# Substitutions in a minibinder against a Mesorhizobium DUF982 protein

An aspartate in a loop lends a negative charge to one end of the binding site on the target, a DUF982 domain-containing protein from Mesorhizobium. From there the site runs across helical surfaces rich in alanine and threonine to a loop bearing a leucine and a serine. Variants of a 94-residue helical minibinder were compared against this surface. All structures and binding effects described here were computed, and would need to be confirmed by experiment.

Target sequence: MHDRMFFTPVAVTVGAGHKRMIASLFDMHEFLTEFPPSRRRLSYGAAVKACEAARAGDISTEAARDALITFAVTAGVLWPAAQPAVSVKPVARGFGGYAA

Starting binder sequence: PSLEEKLRGLVDEVTDMAFKKLAASEDGGNPAFIAIIALHYKTLLLLKNAKVYKAEGVHDAAEADRLNKEYSALFLKKFKKRLPEHLKEVAARQ

The two are predicted to dock like this:
């Protein structure tokens, strides 16, 4: 099983406020699996399925990264140094793939 | 139904799902929440499209990526077109 790398890692908050870099589908899978069930909010299920689909080659690795960011924003765990509260476009990304 | 008809149908289905979620949400009039919902349902569309590609024999990754870009753009267009009616309904409930 080969691990697919993101072009740019996603920084998330874990534990007692520590920064974790999610750089691959493997890292994404581990992060989602470890995420407390009581805090699983909007987009968790979609992020899990997107990770699974990307590992199977059914969607792009970067599409799974977008799903991770959406989940991290809604769960409030996107790293705070650049974290907008409920902003959905962390780097001015629009529809049209990865030109964001 | 053709591949194109199936994919257009998924766009309509997912758009309806997005607005049902917005209508059920206390924050359904909040621009930041609306944008999050748009991204969430775009992801669900991509997942649904992947299942259609397998069933219809679209195995080339470049072709699947092209279709994903095309139908995600159509989803956003329909989402934006439907948004004013949604906001009017939210305002009427207040």
């Amino acid at each position: 099983m080969h691990d697919r790398m993101f072009f740019t890692p996603v920084a998330v908050t874990v534990g007692a406020g520590h920064k974790r870099m999610i750089a691959s589908l493997f890292d994404m899978h581990e992060f989602l699996t470890e995420f407390p069930p009581s805090r699983r909010r909007l987009s968790y299920g979609a992020a899990v399925k997107a990770c699974e689909a990307a590992r199977a080659g059914d969607i792009s690795t970067e599409a799974a990264r977008d799903a991770l960011i959406t989940f991290a924003v809604t769960a409030g765990v996107l790293w705070p140094a650049a974290q907008p509260a409920v902003s959905v476009k962390p780097v001015a990304r629009g529809f049209g793939g990865y030109a964001a | 139904p053709s591949l194109e008809e199936k994919l257009r149908g998924l766009v309509d289905e997912v758009t309806d799902m997005a607005f049902k979620k917005l209508a059920a949400s206390e924050d359904g009039g909040n621009p930041a929440f609306i944008a999050i919902i748009a991204l969430h349902y775009k992801t669900l569309l991509l997942l649904k499209n992947a299942k259609v590609y397998k069933a219809e024999g679209v195995h080339d990754a470049a072709e699947a990526d092209r279709l994903n870009k095309e139908y995600s753009a159509l989803f956003l267009k329909k989402f934006k077109k439907r948004l004013p009616e949604h906001l009017k309904e939210v305002a009427a409930r207040q």

In the starting model, the binder's second helix lay along the site. Binder I36 rested against target V73 and T74, while binder H40 met target L42 and S43 and hydrogen-bonded to the serine. Farther along, binder L47 lay against target K49 and A50. The aspartate, target D58, touched binder A50 and formed a salt bridge with binder K54. Each step was made on the best design so far and compared with it.

## The second helix and the surface around it

Step 1 was K42->Q, at a lysine on the binder's second helix that only grazed target D66. Predicted affinity fell, and the variant could not be placed reliably on the target. Glutamine is polar but uncharged, so a loose attraction to the aspartate may have been lost.

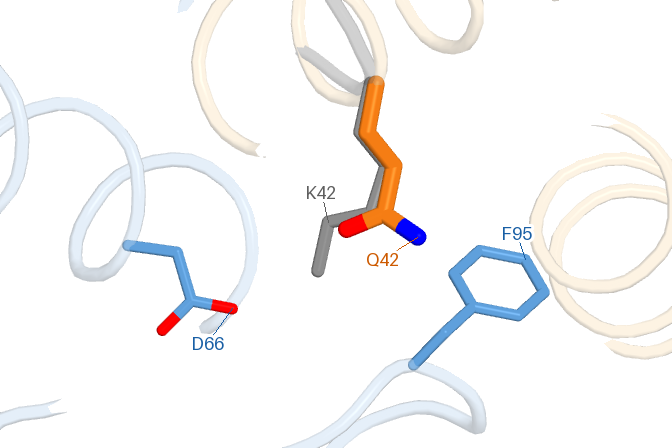
Binder K42->Q laid onto the earlier pose, with the old side chain in gray, the new one in orange and target D66 and F95 in blue. Throughout, dashed lines are the polar contacts of just the one model drawn; only those that persist from model to model count as bonds in the text.

In step 2, K54->D replaced the binder lysine that formed the salt bridge with target D58. This variant was predicted to bind more weakly, and no dependable arrangement of the complex emerged. The likely cause was the reversal of charge, which would remove the bridge and bring two carboxylates together.

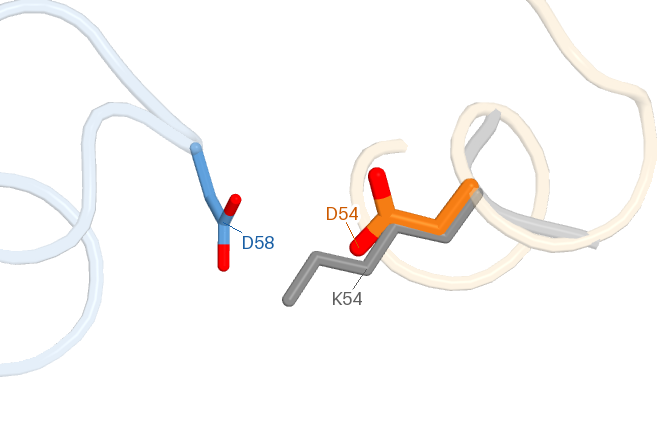
Binder K54->D beside target D58, with the variant laid onto the earlier pose.

Step 3 introduced K69->I in the binder's third helix, where the lysine had no persistent contact with the target. The modelled interface deteriorated, leaving the binder's position uncertain. The contacts did not explain this result.

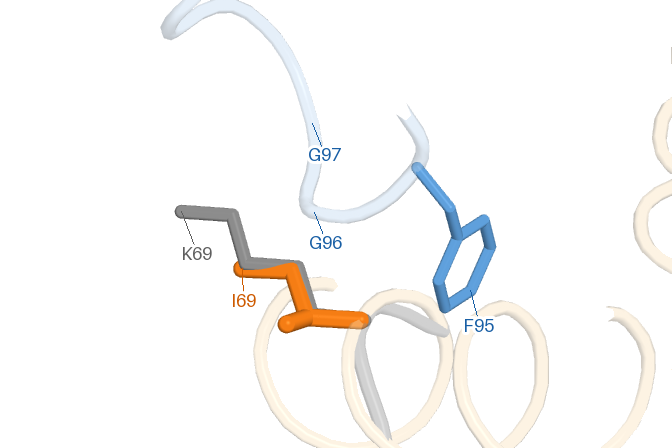
Binder K69->I overlaid on the earlier pose, with target F95, G96 and G97.

Step 4, L47->E, altered the binder leucine lying against target K49 and A50. Predicted affinity decreased, and the complex had no well-defined geometry. Although glutamate can pair with lysine, this patch probably offered mainly hydrocarbon, from the lysine's stem and the alanine's methyl group. Burying a carboxylate there would strip away its water with little in return.

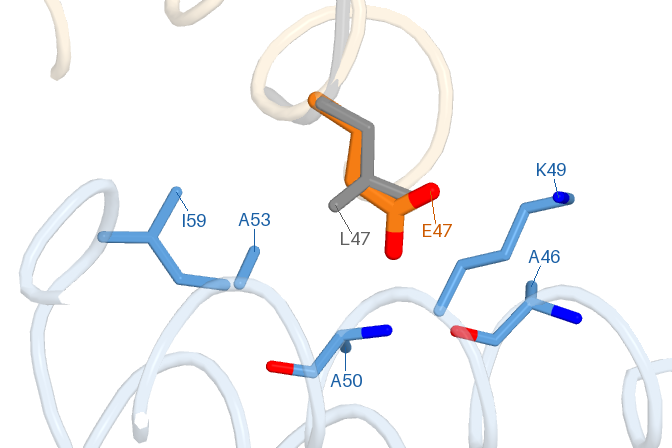
Binder L47->E laid onto the earlier pose among target A46, K49, A50, A53 and I59.

With E70->R, step 5 reversed the charge of a glutamate on the binder's third helix that had no regular partner on the target. Predicted affinity was essentially unchanged, and the substitution was not kept. The binder shifted, but the arginine found no lasting contact either, as would be expected of a position facing solvent.

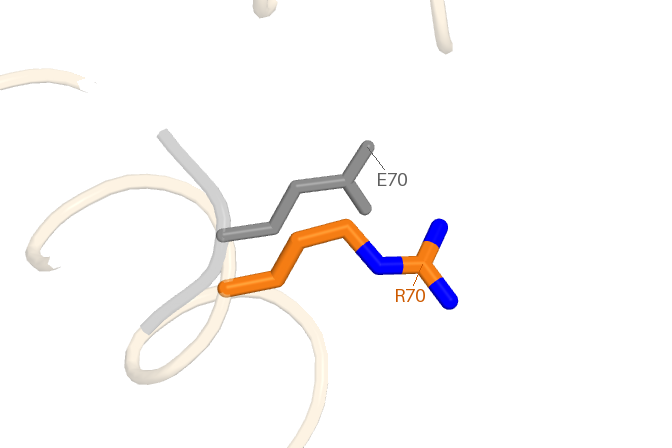
Binder E70->R, with no target residue near enough to be drawn.

Step 6 made H40->L at the binder histidine that touched target L42 and hydrogen-bonded to target S43. Predicted affinity fell, and the variant lacked a reliable placement. Leucine offers nonpolar surface of similar size, but its side chain cannot form a hydrogen bond, which suggested that the polar link to the serine mattered.

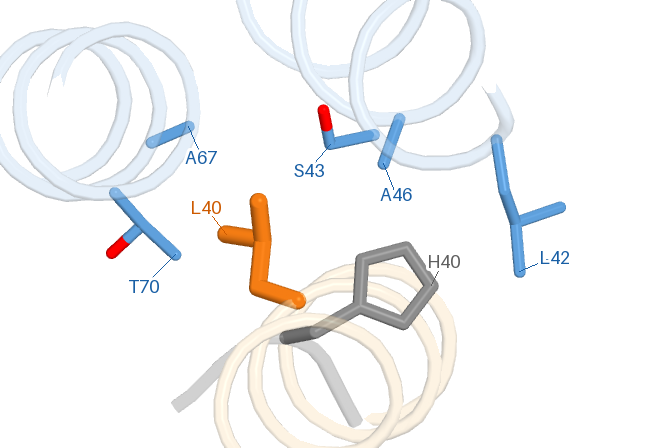
Binder H40->L with target L42, S43, A46, A67 and T70.

Step 7 combined A32->E + K42->L. Binder A32 had no sustained contact with the target, and binder K42 brushed target D66. The pair was predicted to bind more weakly, so the starting sequence remained the best design so far. No clear binding geometry was obtained. Loss of the lysine's charge would agree with step 1, although the added glutamate could also have contributed.

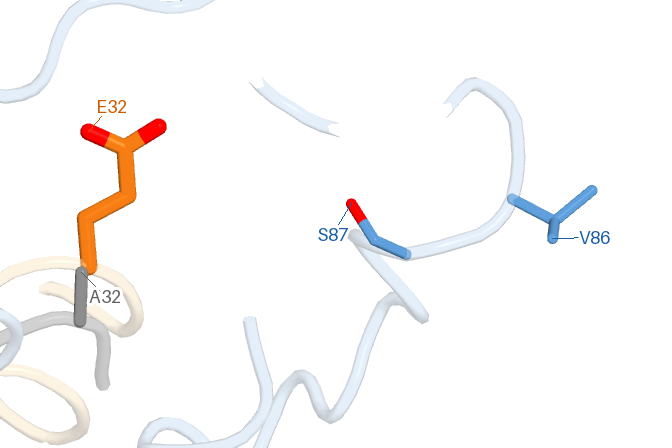
Binder A32->E with target V86 and S87.

## The ends of the site and the nonpolar middle

Step 8 paired R8->K + A64->R, in the binder's first and third helices respectively, where neither original residue engaged the target consistently. Predicted affinity rose sharply, and both substitutions were carried forward. The binder settled into a shifted position in which its R64 hydrogen-bonded to the backbone of target G57, while its I36 lost contact with target T74. Binder K8 had no steady partner.

Arginine is long and rich in hydrogen-bond donors, which suits it to reaching a backbone carbonyl in a loop. This second attachment near target D58 was the more plausible source of the gain, but neither substitution was examined alone.

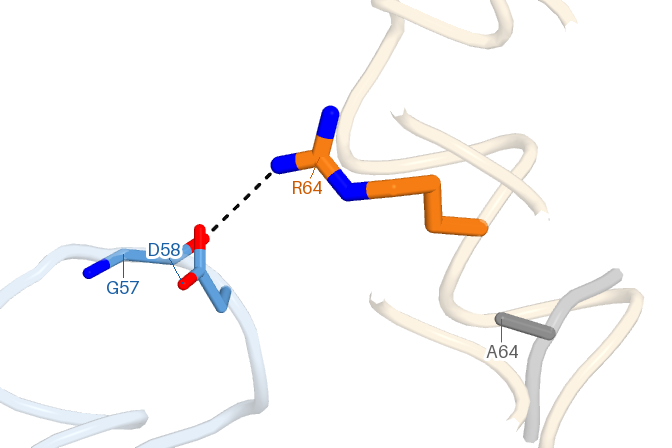
Binder A64->R with target G57 and D58.

In step 9, I36->T changed the binder isoleucine that now rested against target V73. The modelled interface deteriorated. The binder moved, and the threonine met target T74 instead. Threonine shares isoleucine's branched shape but is shorter and polar, so it probably covered the nonpolar valine less well.

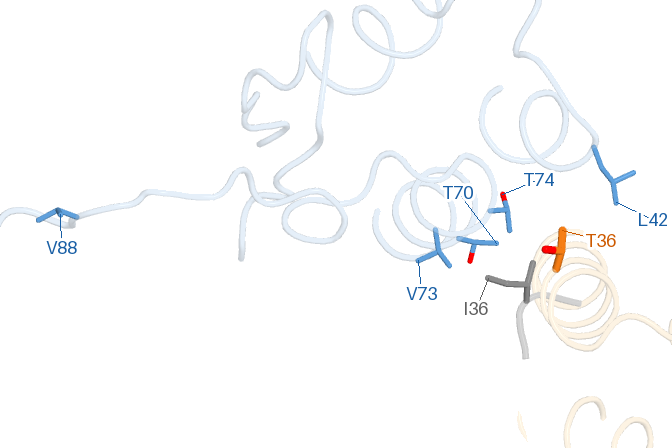
Binder I36->T with target L42, T70, V73, T74 and V88.

Step 10 was L46->I, at a binder leucine in only glancing contact with target I59 and A63. The variant was predicted to bind more tightly and became the best design so far. In the adjusted pose, the new isoleucine sat against target I59, and binder K54 added close packing to its salt bridge with target D58. Because leucine and isoleucine are isomers, the gain likely came from shape, with a branch nearer the backbone fitting this surface better.

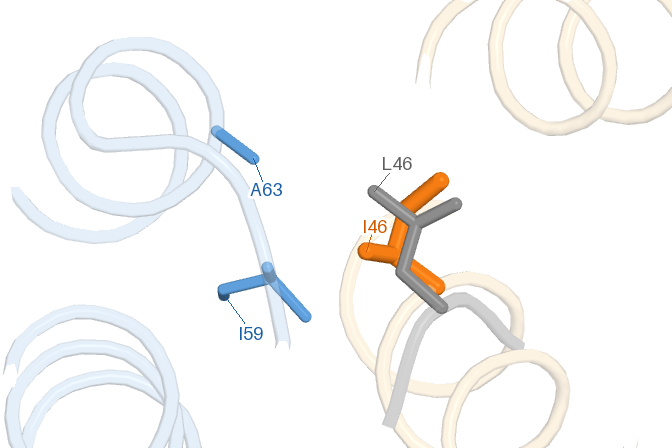
Binder L46->I with target I59 and A63.

Step 11 placed D65->P in the binder's third helix, where the aspartate lightly touched target S60. Predicted affinity decreased greatly. The proline made no lasting contact, the pose changed, and the neighbouring binder R64 moved its hydrogen bond from the backbone of target G57 to that of D58. Proline restricts the backbone and lacks an amide hydrogen, so it may have disturbed the segment that presented the arginine.

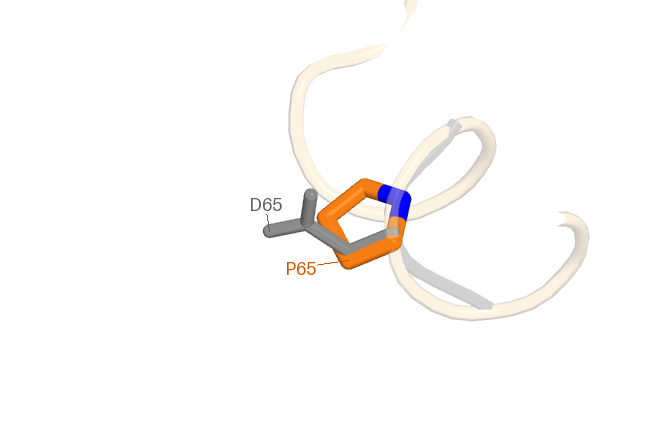
Binder D65->P, with the old binder laid onto the new pose and no target residue close enough to draw.

Step 12, K51->E, reversed a charge on the binder's second helix at a lysine without a stable target contact. Predicted affinity stayed about level, and the lysine was retained. The glutamate likewise engaged nothing, although a shift in pose brought binder I36 against target F95. Unlike binder position 54, about one turn away, this position seemed to tolerate either charge.

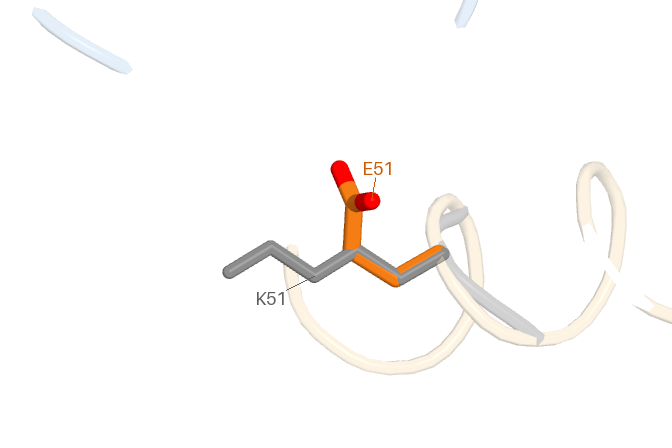
Binder K51->E, with the old binder overlaid on the new pose and no target residue within drawing range.

## The helical face between the serine and aspartate loops

Step 13 joined H40->W + K54->N. Binder H40 had touched target L42 and hydrogen-bonded to target S43, while binder K54 had lain against target D58 in a salt bridge. The modelled interface deteriorated severely, and the binder could no longer be positioned with confidence. Tryptophan may have been too bulky for the histidine's place, and the short, neutral asparagine could not form a salt bridge. Their separate effects were unresolved.

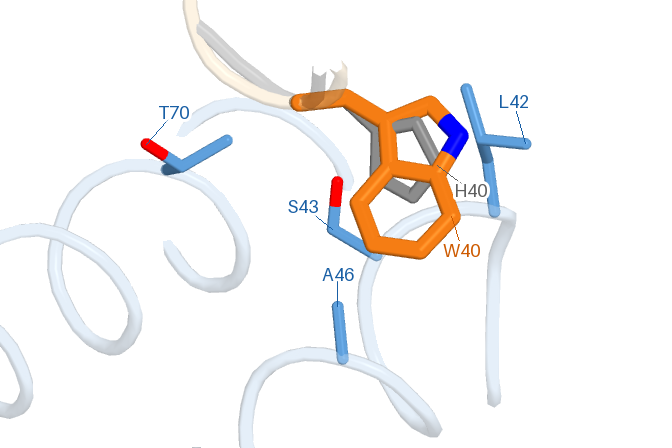
Binder H40->W laid onto the earlier pose, with target L42, S43, A46 and T70.

In step 14, I46->R + R64->H replaced the binder isoleucine resting on target I59 and the binder arginine bonded to the backbone of target G57. The result was predicted to bind far more weakly, with no trustworthy arrangement of the chains. The first substitution put a charge opposite a nonpolar side chain, and the second shortened the reach toward the loop. Either or both could have caused the loss.

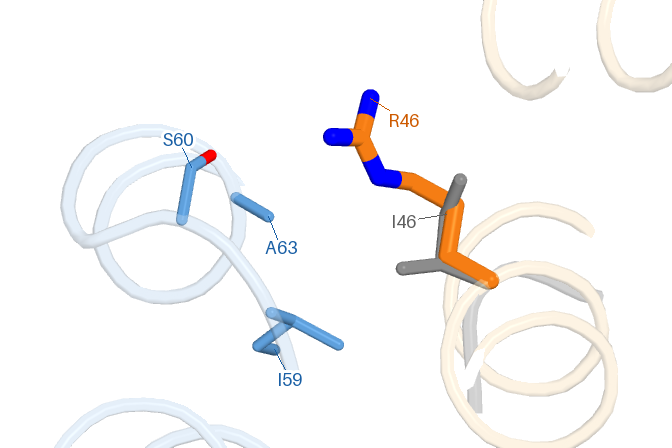
Binder I46->R with target I59, S60 and A63.

Step 15 made L39->K + H40->F. Binder L39 had rested against target T70, next to the histidine's contacts with target L42 and S43. Predicted affinity fell. In the shifted complex, the phenylalanine lay against target L42, S43 and A46 without the hydrogen bond, and the new lysine only skimmed target T70. Binder K54 also lost its close packing against target D58. Broader aromatic contact apparently did not offset these losses, though the decline could not be assigned to either substitution.

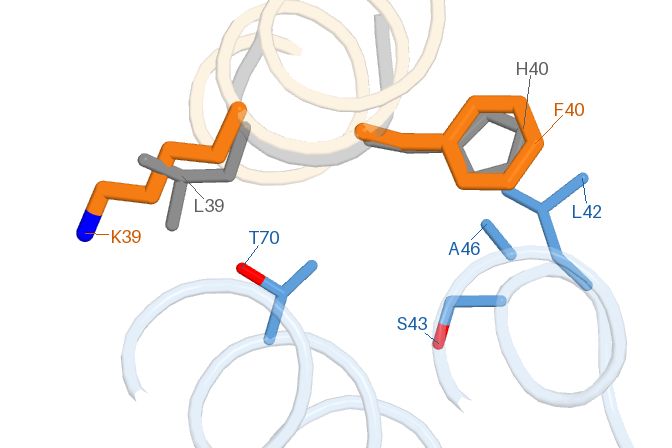
Binder L39->K + H40->F with target L42, S43, A46 and T70.

Step 16 applied L47->F to the binder leucine that met target K49 and A50. There was a large decrease in predicted affinity, and no convincing pose was found. Phenylalanine is also nonpolar, but its rigid ring may not have fitted between the closely apposed helices. Together with step 4, this suggested that the position was sensitive to both size and polarity.

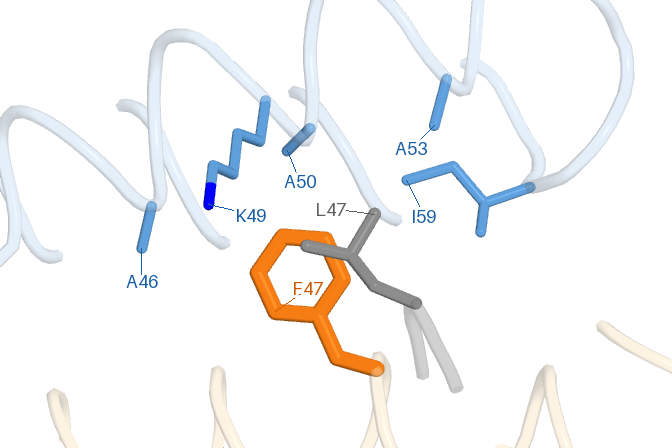
Binder L47->F overlaid on the earlier pose, with target A46, K49, A50, A53 and I59.

Step 17, H40->V + K54->R, changed the binder residues that supplied the hydrogen bond to target S43 and the salt bridge to target D58. Predicted affinity fell steeply. The arginine preserved the bridge, whereas the valine touched the serine without bonding to it and did not engage target L42. As the binder moved, its I36 left target V73, its F33 met target F95, and its R64 switched from the backbone of target G57 to that of D58. A poorer fit at binder position 40 would agree with step 6, but the longer arginine might also have displaced the helix.

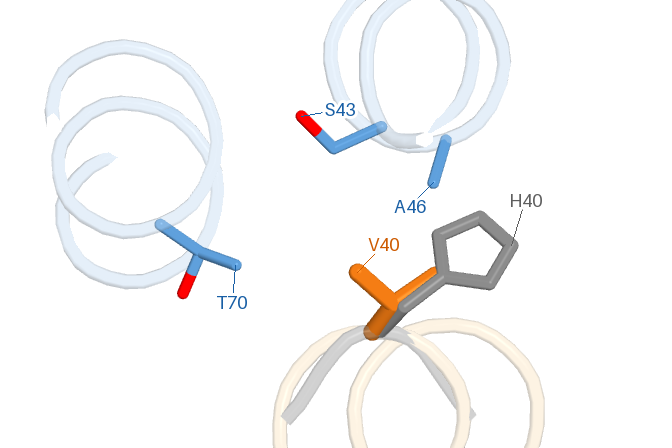
Binder H40->V with target S43, A46 and T70, the old binder being laid onto the new pose.

Step 18 introduced H40->R + K42->R. Binder H40 engaged target L42 and S43, whereas binder K42 had no persistent contact in the best design so far. The modelled interface deteriorated markedly, and the binding geometry became uncertain. Since binder position 42 kept its charge, the likelier cause was the exchange of a compact ring for a long, charged chain at position 40, although the two effects were not separated.

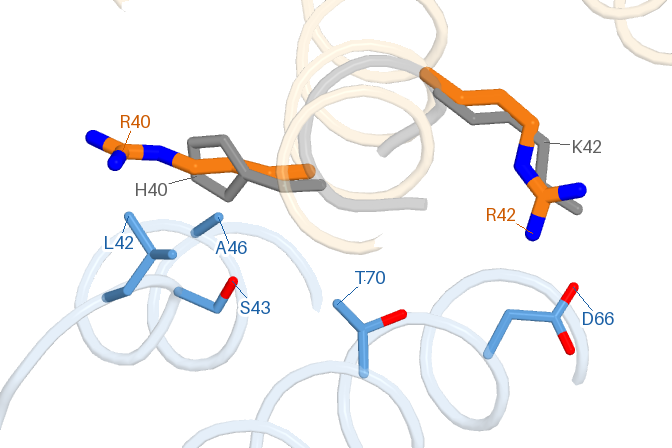
Binder H40->R + K42->R with target L42, S43, A46, D66 and T70.

Step 19 combined L39->A + L44->I. Binder L39 lay against target T70, and binder L44 made marginal contact with target A46. Predicted affinity increased, and both substitutions were kept. The alanine still met target T70, and the isoleucine still only grazed target A46. New packing appeared elsewhere, between binder T43 and target A67 and between binder I46 and target A63. A smaller side chain at binder position 39 may have let the helix sit closer, but the gain could be credited only to the pair.

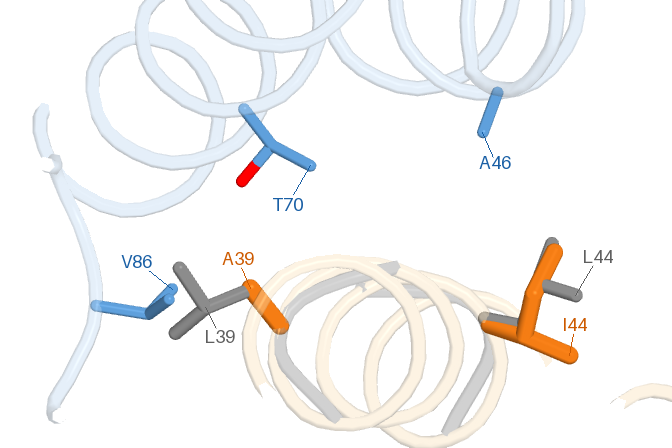
Binder L39->A + L44->I with target A46, T70 and V86, the old binder being laid onto the new pose.

## The interface as a whole

The best design overall came from step 19 and carried R8->K + L39->A + L44->I + L46->I + A64->R. It was predicted to bind far more tightly than the starting design, and its interface was modelled with confidence.

Final binder sequence: PSLEEKLKGLVDEVTDMAFKKLAASEDGGNPAFIAIIAAHYKTILILKNAKVYKAEGVHDAAERDRLNKEYSALFLKKFKKRLPEHLKEVAARQ

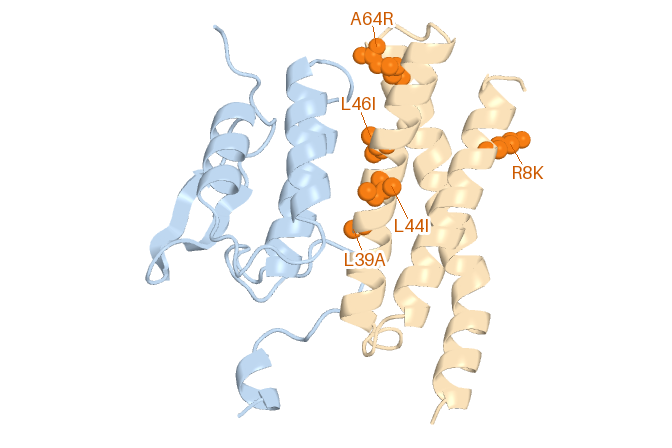
The whole final complex, with the target in pale blue, the binder in pale orange and the side chains that differ from the start as orange spheres.

The predictions favored a helix presenting a closely fitted, largely nonpolar face. On the binder, this meant I36 against target V73, a small A39 against target T70, T43 against target A67, a branched I46 against target I59 and A63, and an aliphatic L47 against target K49. Polar attachments flanked the middle of this face. Binder H40 combined contact with target L42 and a hydrogen bond to target S43. At the other loop, a positive binder K54 paired with target D58, and the long binder R64 reached from the third helix to the backbone of target G57.

Among single substitutions in the binder, the predictions argued against threonine at 36, glutamine at 42, an acidic or aromatic residue at 47, a negative charge at 54, proline at 65 and, for unclear reasons, isoleucine at 69. Every variant lacking binder H40 was predicted to bind more weakly, although only leucine was tried there alone. Charge reversals at binder positions 51 and 70 made little difference. Overall, the models favored keeping the histidine, directing positive side chains toward the aspartate loop, and choosing the nonpolar residues between them for shape rather than bulk.